# Antibody recognition of ribosomal protein L7Ae

The antibody Fv studied here covers a patch of helices, strands and loops on ribosomal protein L7Ae from Bacillaceae, where charged and nonpolar side chains lie close together.

Target sequence: MGKYLNLIGLAYRARKVSLGEDSILQDIRSRKATLVLIANDASGNTRKRLTDKCNSYDIPYRIVGSRQELSHALGKEDRVAVSVKDEGFAKKLMQLIND

Starting Fv: VH: QVQLQESGPGLVAPSQSLSITCTVSGFSLEMYGVNWVRQPPGKGLEWLGMIKIQGGTLYNSALKSRLSISKDNSKSQVFLKMNSLHTDDTARYYCARVYKRAADYWGQGTTVTVSS VL: DIVLTQSPASLSASVGETVTITCRASGNIGRDLAWYQQKQGKSPQLLVYYASTLGDGVPSRFSGSGSGTQYSLKINSLQPDDFGSYYCQHSYNTYTFGGGTKLEIK

Predicted structure:
């Protein structure tokens, strides 16, 4: 069980995340994104678009978990990525993921 | 407390190389990139370059052939090297944390004088 | 490369006045523009990023506006602590600073 998945759920309930590729890309472009998490089974095209945009805007990202795990943590279906919009949550998520 | 601190040679002869180290604390180089900026005495700010979170670099196009930026995430250090120094390179050199394509925290800067 | 032109180069104003500093880009940079304050002898400090978003802890009397090629920094009700130099900076592809605006007390 990934402790970071519970924290993603908490961040979602606190309204500190965005879901969906278009919204995540907009968060990156508008400087709202603080961390982007991408499922390890996201499509190659999705991964490339998100990581290229993160690199261009110098936004940290991690490829972690599965689509199923991310979707379950959020209480949603078919979620391949999430944008975290809060520095506190992002810092803690990075700590949990790097452990 | 986010902090950046530059450490450089102070005085350097023309035609030699400049090496400056930026030591950071209170944040991870895995989460933020770092800018390098200089300011000649009595003049404005000049961006030199940056190193991104993933290690890629961007440089001021006029200075690119003389600049190299690298980092060591485990030591929390970012390095600036500039070759073939001129007296015009005399300036205060800053490192600054990249934040949303701007620079939110700056070091105090270190003065480098290029003189015979 | 995109060039930023700041105007005016220097400006005198009294405490309590409202001033506006402008920054013009030589090409369209969208909203990829930031503003910094630098007091004499000190490091720059971020005021505004993404054209109009205030940095953390920046007083609301500062505001940024603009997009495309024209940008402004407005300072309402100048305080004694606001005097110094102001720089715009774009982050479109590479980064570049404007030439600066020196704000002096009248």
């Amino acid at each position: 069980m990934g402790k970071y998945l519970n924290l993603i759920g908490l961040a979602y309930r606190a309204r500190k995340v965005s879901l969906g590729e278009d919204s995540i890309l907009q968060d990156i472009r508008s400087r709202k994104a603080t961390l982007v998490l991408i499922a390890n089974d996201a499509s190659g095209n999705t991964r490339k678009r998100l990581t290229d945009k993160c690199n261009s805007y110098d936004i940290p990202y991690r490829i972690v978990g599965s689509r199923q795990e991310l979707s379950h943590a959020l209480g949603k279906e078919d979620r391949v990525a999430v944008s975290v919009k809060d520095e506190g949550f992002a810092k803690k998520l990075m700590q949990l993921i790097n452990d | 407390q986010v902090q950046l601190q530059e450490s450089g040679p102070g005085l350097v002869a023309p035609s030699q190389s400049l090496s400056i180290t930026c030591t950071v604390s209170g944040f991870s180089l895995e989460m933020y990139g770092v800018n390098w900026v200089r300011q000649p005495p009595g003049k404005g700010l000049e961006w030199l370059g940056m190193i991104k979170i993933q290690g890629g670099t961007l440089y001021n196009s006029a200075l690119k052939s003389r600049l190299s930026i690298s980092k060591d995430n485990s030591k929390s250090q970012v390095f600036l090297k500039m070759n073939s120094l001129h007296t015009d390179d005399t300036a205060r050199y800053y490192c600054a944390r990249v934040y949303k394509r701007a620079a939110d925290y700056w070091g105090q800067g270190t003065t480098v004088t290029v003189s015979s | 490369d995109i060039v930023l032109t700041q105007s005016p180069a220097s400006l005198s104003a009294s405490v309590g006045e409202t001033v506006t500093i402008t920054c013009r880009a030589s090409g369209n940079i969208g909203r990829d523009l930031a503003w910094y304050q630098q007091k004499q002898g000190k490091s720059p400090q971020l005021l505004v990023y993404y054209a109009s978003t205030l940095g953390d802890g920046v007083p609301s009397r500062f505001s940024g506006s603009g997009s495309g090629t024209q940008y402004s920094l407005k300072i309402n009700s100048l305080q004694p602590d606001d005097f110094g130099s102001y720089y715009c900076q774009h982050s479109y592809n590479t980064y570049t600073f404007g030439g600066g605006t020196k704000l002096e007390i009248k």

All structures and binding outcomes are computational estimates, and none has been measured. Numbering is sequential along each chain; H: and L: mark the heavy and light chains, and unprefixed residues belong to the target. Each trial modifies the running best, initially the starting Fv.

## Around Arg31 and Tyr61

Trial 1 combines H:Y99W, H:R101H and L:D32E. H:Tyr99 grazes Glu87, H:Arg101 lies against Arg31 and Tyr57, and L:Asp32 forms a salt bridge with Arg31. The variant is predicted to bind worse. It cannot be placed reliably, so the cause is unresolved.

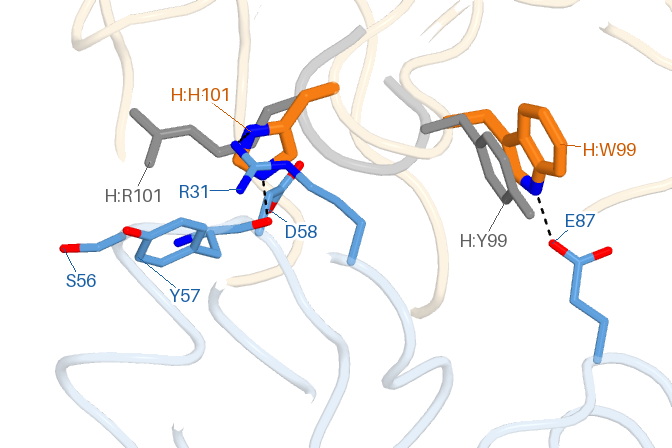
H:R101H and H:Y99W near Arg31, Tyr57 and Glu87, with old side chains gray, new ones orange and target residues blue. Throughout, dashed lines are the polar contacts of just the one model drawn; the discussion ignores those that don't recur across predictions.

Trial 2 makes H:I53V, H:Q54R and L:G30D. H:Ile53 touches Asp58, Ile59 and Pro60, H:Gln54 rests on Tyr61, and L:Gly30 has no steady partner. Predicted binding is essentially unchanged, and the starting design stays. H:Val53 retains only Asp58, while H:Arg54 hydrogen-bonds to Tyr61 but approaches the positive Arg62, so the effects may cancel.

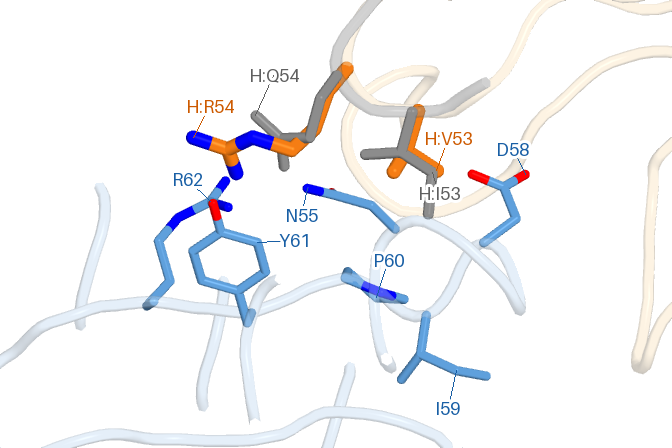
H:I53V and H:Q54R beside Asp58, Tyr61 and Arg62.

Trial 3 introduces H:Y32H, H:Q54I and L:Y50L. H:Tyr32 brushes Asp58 and Glu87, H:Gln54 meets Tyr61, and L:Tyr50 covers Ser30 and Arg31. A large loss is predicted, with no dependable structure to explain it.

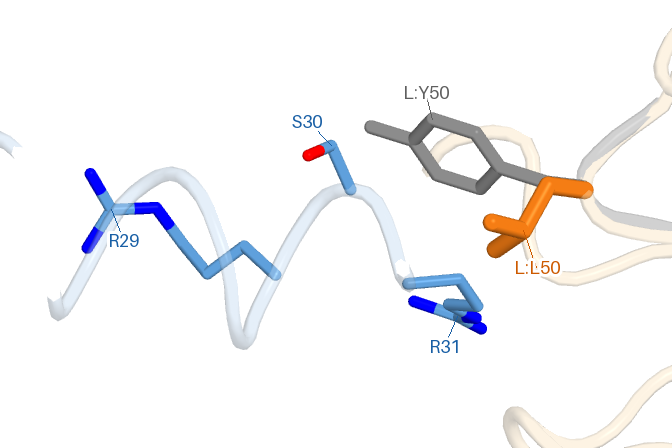
L:Y50L, overlaid on the earlier pose, near Ser30 and Arg31.

Trial 4 replaces the same two tyrosines through H:Y32N and L:Y50G. This variant is predicted to bind much worse, and its placement is uncertain. At least one of the rings probably matters, though neither is tested alone.

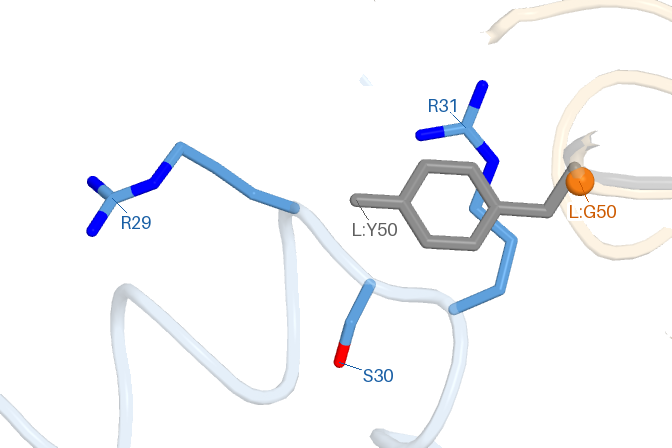
L:Y50G, overlaid on the earlier pose, beside Arg29, Ser30 and Arg31.

Trial 5 pairs H:Y99N, at the fringe of Glu87, with L:Y49Q, at a framework tyrosine touching Arg31. The pair is predicted to strengthen binding and enters the running best. H:Asn99 still only grazes Glu87, L:Gln49 has no steady contact, and H:Arg101 stops pressing against Arg31. Less crowding of positive charges might help, but the contacts offer no clear explanation.

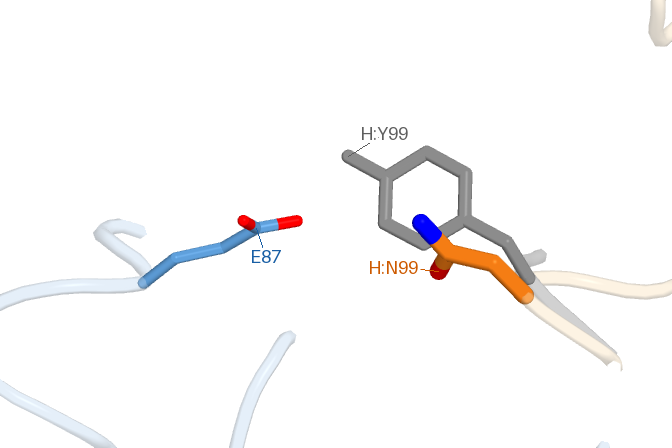
H:Y99N beside Glu87.

Trial 6 tests H:E30F and L:D32Y. H:Glu30 pairs with Arg62 and hydrogen-bonds to Asn98, while L:Asp32 pairs with Arg31. The predicted loss is large, and no reliable pose emerges. Aromatic rings cannot supply these salt bridges, which may account for it.

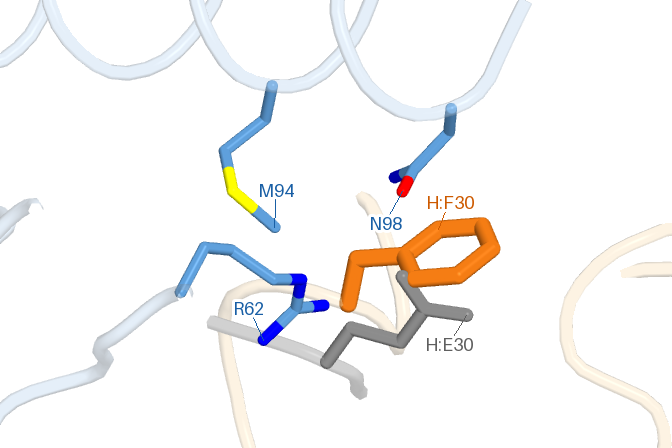
H:E30F near Arg62, Met94 and Asn98.

## The stretch from Asn55 to Asp58

Trial 7 makes the single substitution H:Q54D in CDR-H2, where glutamine rests on Tyr61. The design is predicted to bind much better and becomes the running best. H:Asp54 hydrogen-bonds to Asn55 through both backbone and side chain. H:Met31 gains Arg62 and H:Tyr32 gains Pro60, while H:Glu30 releases both its partners. The short carboxylate seems to suit the amide of Asn55 and to seat the neighboring loops more favorably.

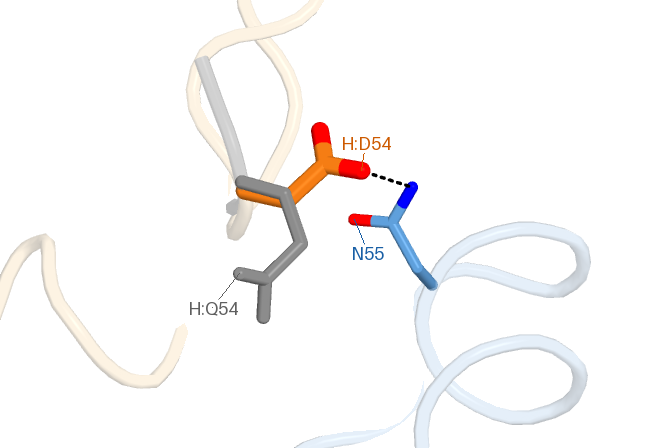
H:Q54D beside Asn55, with the old binder overlaid on the new pose.

Trial 8 makes H:R101F in CDR-H3. The arginine, although near the positive Arg31, hydrogen-bonds to Ser56 and leans on Tyr57. The substitution is predicted to weaken binding greatly. Phenylalanine touches Arg31 and Tyr57, but the pose shifts and the Ser56 bonds vanish. Those bonds apparently outweigh any charge repulsion.

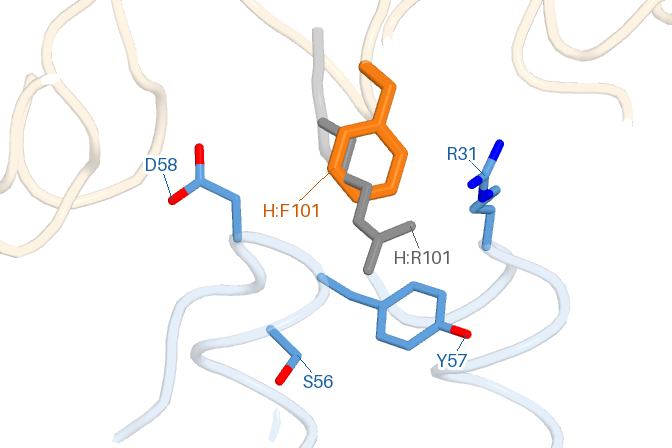
H:R101F among Arg31, Ser56, Tyr57 and Asp58.

Trial 9 combines H:K100F and L:Y95L. H:Lys100 forms a salt bridge with Glu87 and hydrogen-bonds to Thr34 and the backbones of Arg31 and Asp58; L:Tyr95 hydrogen-bonds to Asp58. A large predicted loss follows, without a trustworthy pose. A likely reason is that neither new side chain can make polar bonds.

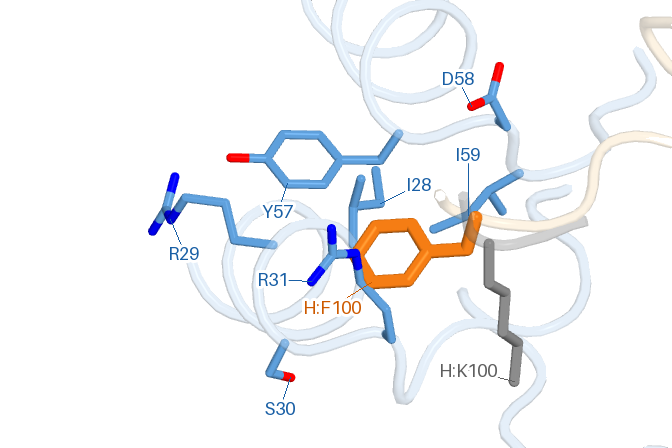
H:K100F, overlaid on the earlier pose, near Arg31, Asp58 and Ile59.

Trial 10 introduces H:K52D and H:V98D. H:Lys52 pairs with Asp58 and bonds to the backbones of Asn55 and Ser56, while H:Val98 sits against Asp58. The variant is predicted to bind far worse. It adopts a different pose, with H:Asp52 bridging to Arg29 and Lys53 and H:Asp98 scarcely reaching Lys53. Asp58 probably repels the added carboxylates.

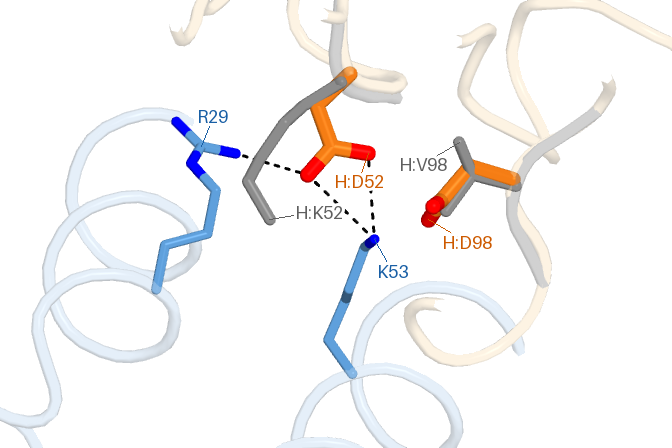
H:K52D and H:V98D near Arg29 and Lys53, with the old binder overlaid on the new pose.

Trial 11, L:Y95F, removes the CDR-L3 hydroxyl that bonds to Asp58. This is predicted to weaken binding sharply. Phenylalanine makes no steady contact, suggesting that the tyrosine's value lies in its hydrogen bond.

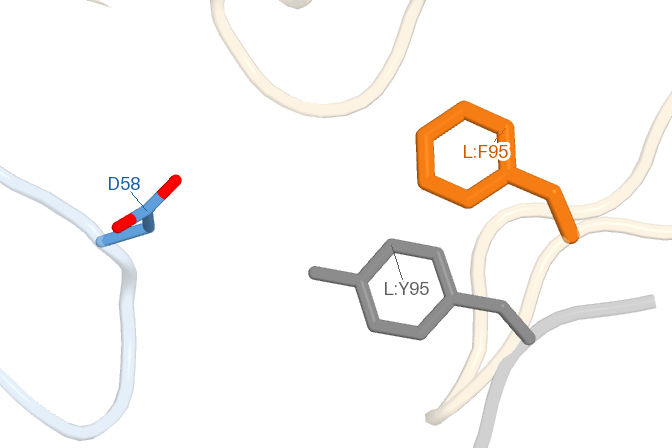
L:Y95F beside Asp58.

Trial 12 applies H:I53V and H:D54R. Both old residues hydrogen-bond to Asn55, and H:Ile53 also touches Tyr61. The result is a large predicted loss. In a shifted pose, H:Val53 meets Asp58 and H:Arg54 lies on Tyr61 near Arg62. The same residues make little difference in trial 2, so the cost here probably reflects giving up the aspartate's hold on Asn55.

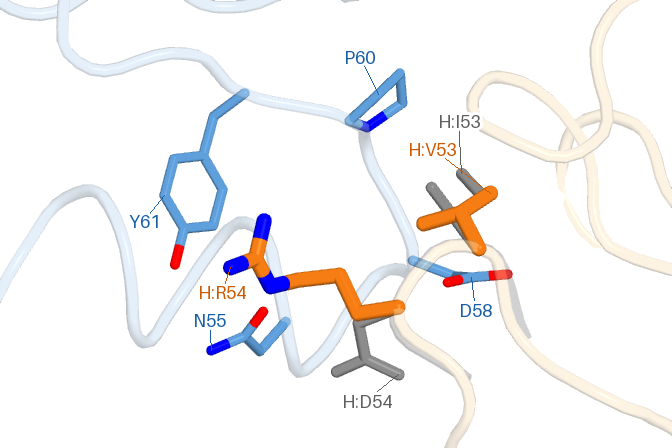
H:I53V and H:D54R near Asn55, Asp58 and Tyr61, with the old binder overlaid on the new pose.

## The loops bearing Arg31 and Asp58

Trial 13 makes L:D32S, at the CDR-L1 partner of Arg31. The variant is predicted to bind much worse and has no dependable pose. This isolated change points to a need for the salt bridge. Glutamate keeps the charge in trial 1, but the accompanying substitutions leave its suitability unknown.

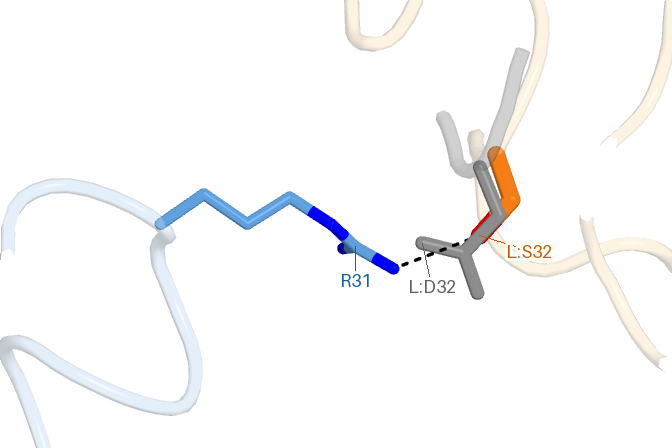
L:D32S beside Arg31.

Trial 14 joins H:D54R, at the Asn55 contact, with H:K100G, at the lysine linking Arg31, Thr34, Asp58 and Glu87. A large loss is predicted. The pose shifts, and H:Arg54 bonds to Asn55 and the Ile59 backbone, while H:Gly100 merely skims Arg31 and Tyr57. Losing the lysine's network plausibly contributes, though the two effects cannot be separated.

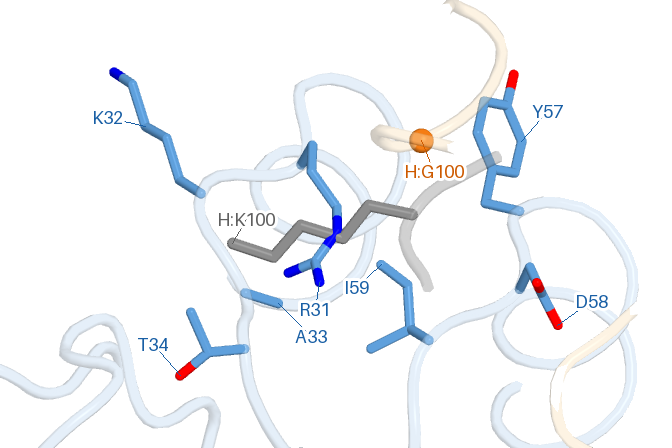
H:K100G near Arg31, Thr34, Tyr57 and Asp58.

Trial 15 combines H:V98S, H:N99S and L:T53N. H:Val98 sits against Asp58, H:Asn99 brushes Asp58 and Pro60, and L:Thr53 has no steady contact. The set gives a predicted gain and joins the running best. H:Ser98 adds a hydrogen bond to Asp58, whereas H:Ser99 and L:Asn53 only graze Asp58 and Arg31, respectively. A hydroxyl beside the carboxylate is a plausible reason, but no substitution is isolated.

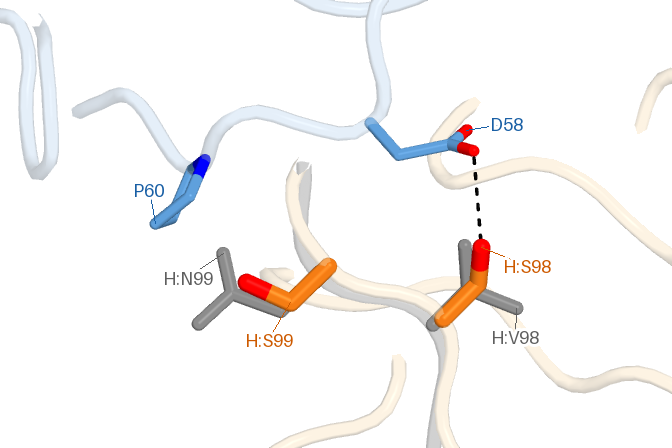
H:V98S and H:N99S near Asp58 and Pro60.

Trial 16 makes H:K52M, at the lysine that pairs with Asp58 and bonds to the Ser56 backbone. It is predicted to weaken binding greatly, and the variant cannot be placed with confidence. Methionine is similar in size, so the missing charged amine is the likely cause.

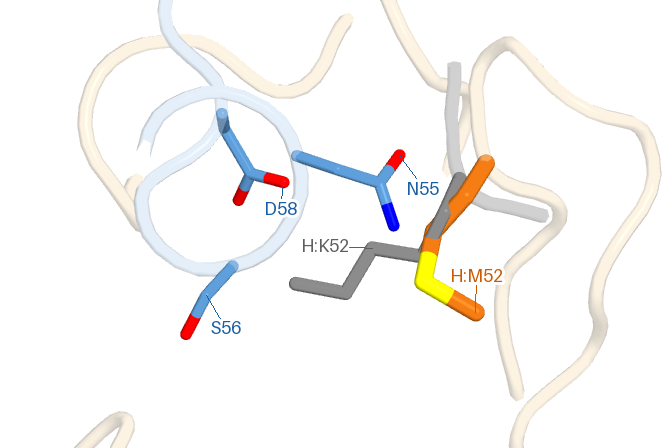
H:K52M, overlaid on the earlier pose, near Asn55, Ser56 and Asp58.

## The whole interface

The overall best design comes from trial 15 and carries H:Q54D, H:V98S, H:Y99S, L:Y49Q and L:T53N. It is predicted to bind much better than the starting Fv, with a confidently modelled interface.

Final Fv: VH: QVQLQESGPGLVAPSQSLSITCTVSGFSLEMYGVNWVRQPPGKGLEWLGMIKIDGGTLYNSALKSRLSISKDNSKSQVFLKMNSLHTDDTARYYCARSSKRAADYWGQGTTVTVSS VL: DIVLTQSPASLSASVGETVTITCRASGNIGRDLAWYQQKQGKSPQLLVQYASNLGDGVPSRFSGSGSGTQYSLKINSLQPDDFGSYYCQHSYNTYTFGGGTKLEIK

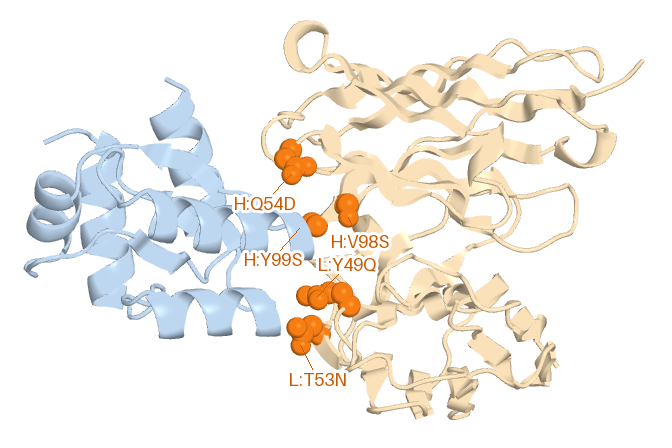
The final complex, with the target pale blue, the binder pale orange and side chains that differ from the start as orange spheres.

The predictions favor surrounding Asp58 with a positive charge and hydrogen-bond donors: H:Lys52, L:Tyr95 and, less certainly, H:Ser98. They also favor short carboxylates on either side, H:Asp54 for Asn55 and L:Asp32 for Arg31. In CDR-H3, long basic side chains suit the surface, with H:Arg101 reaching Ser56 and Tyr57, and H:Lys100 reaching Thr34 and Glu87. H:Met31 and H:Tyr32 cover the nonpolar Pro60 and Met94, and L:Tyr50 lies over Ser30 and Arg31. Support for H:Lys100 and these two tyrosines comes only from combined substitutions, and H:Met31 is untested.

The predictions disfavor acids facing Asp58, arginine in place of H:Asp54, and nonpolar replacements for the polar contacts, even when the replacement nearly matches the original in size.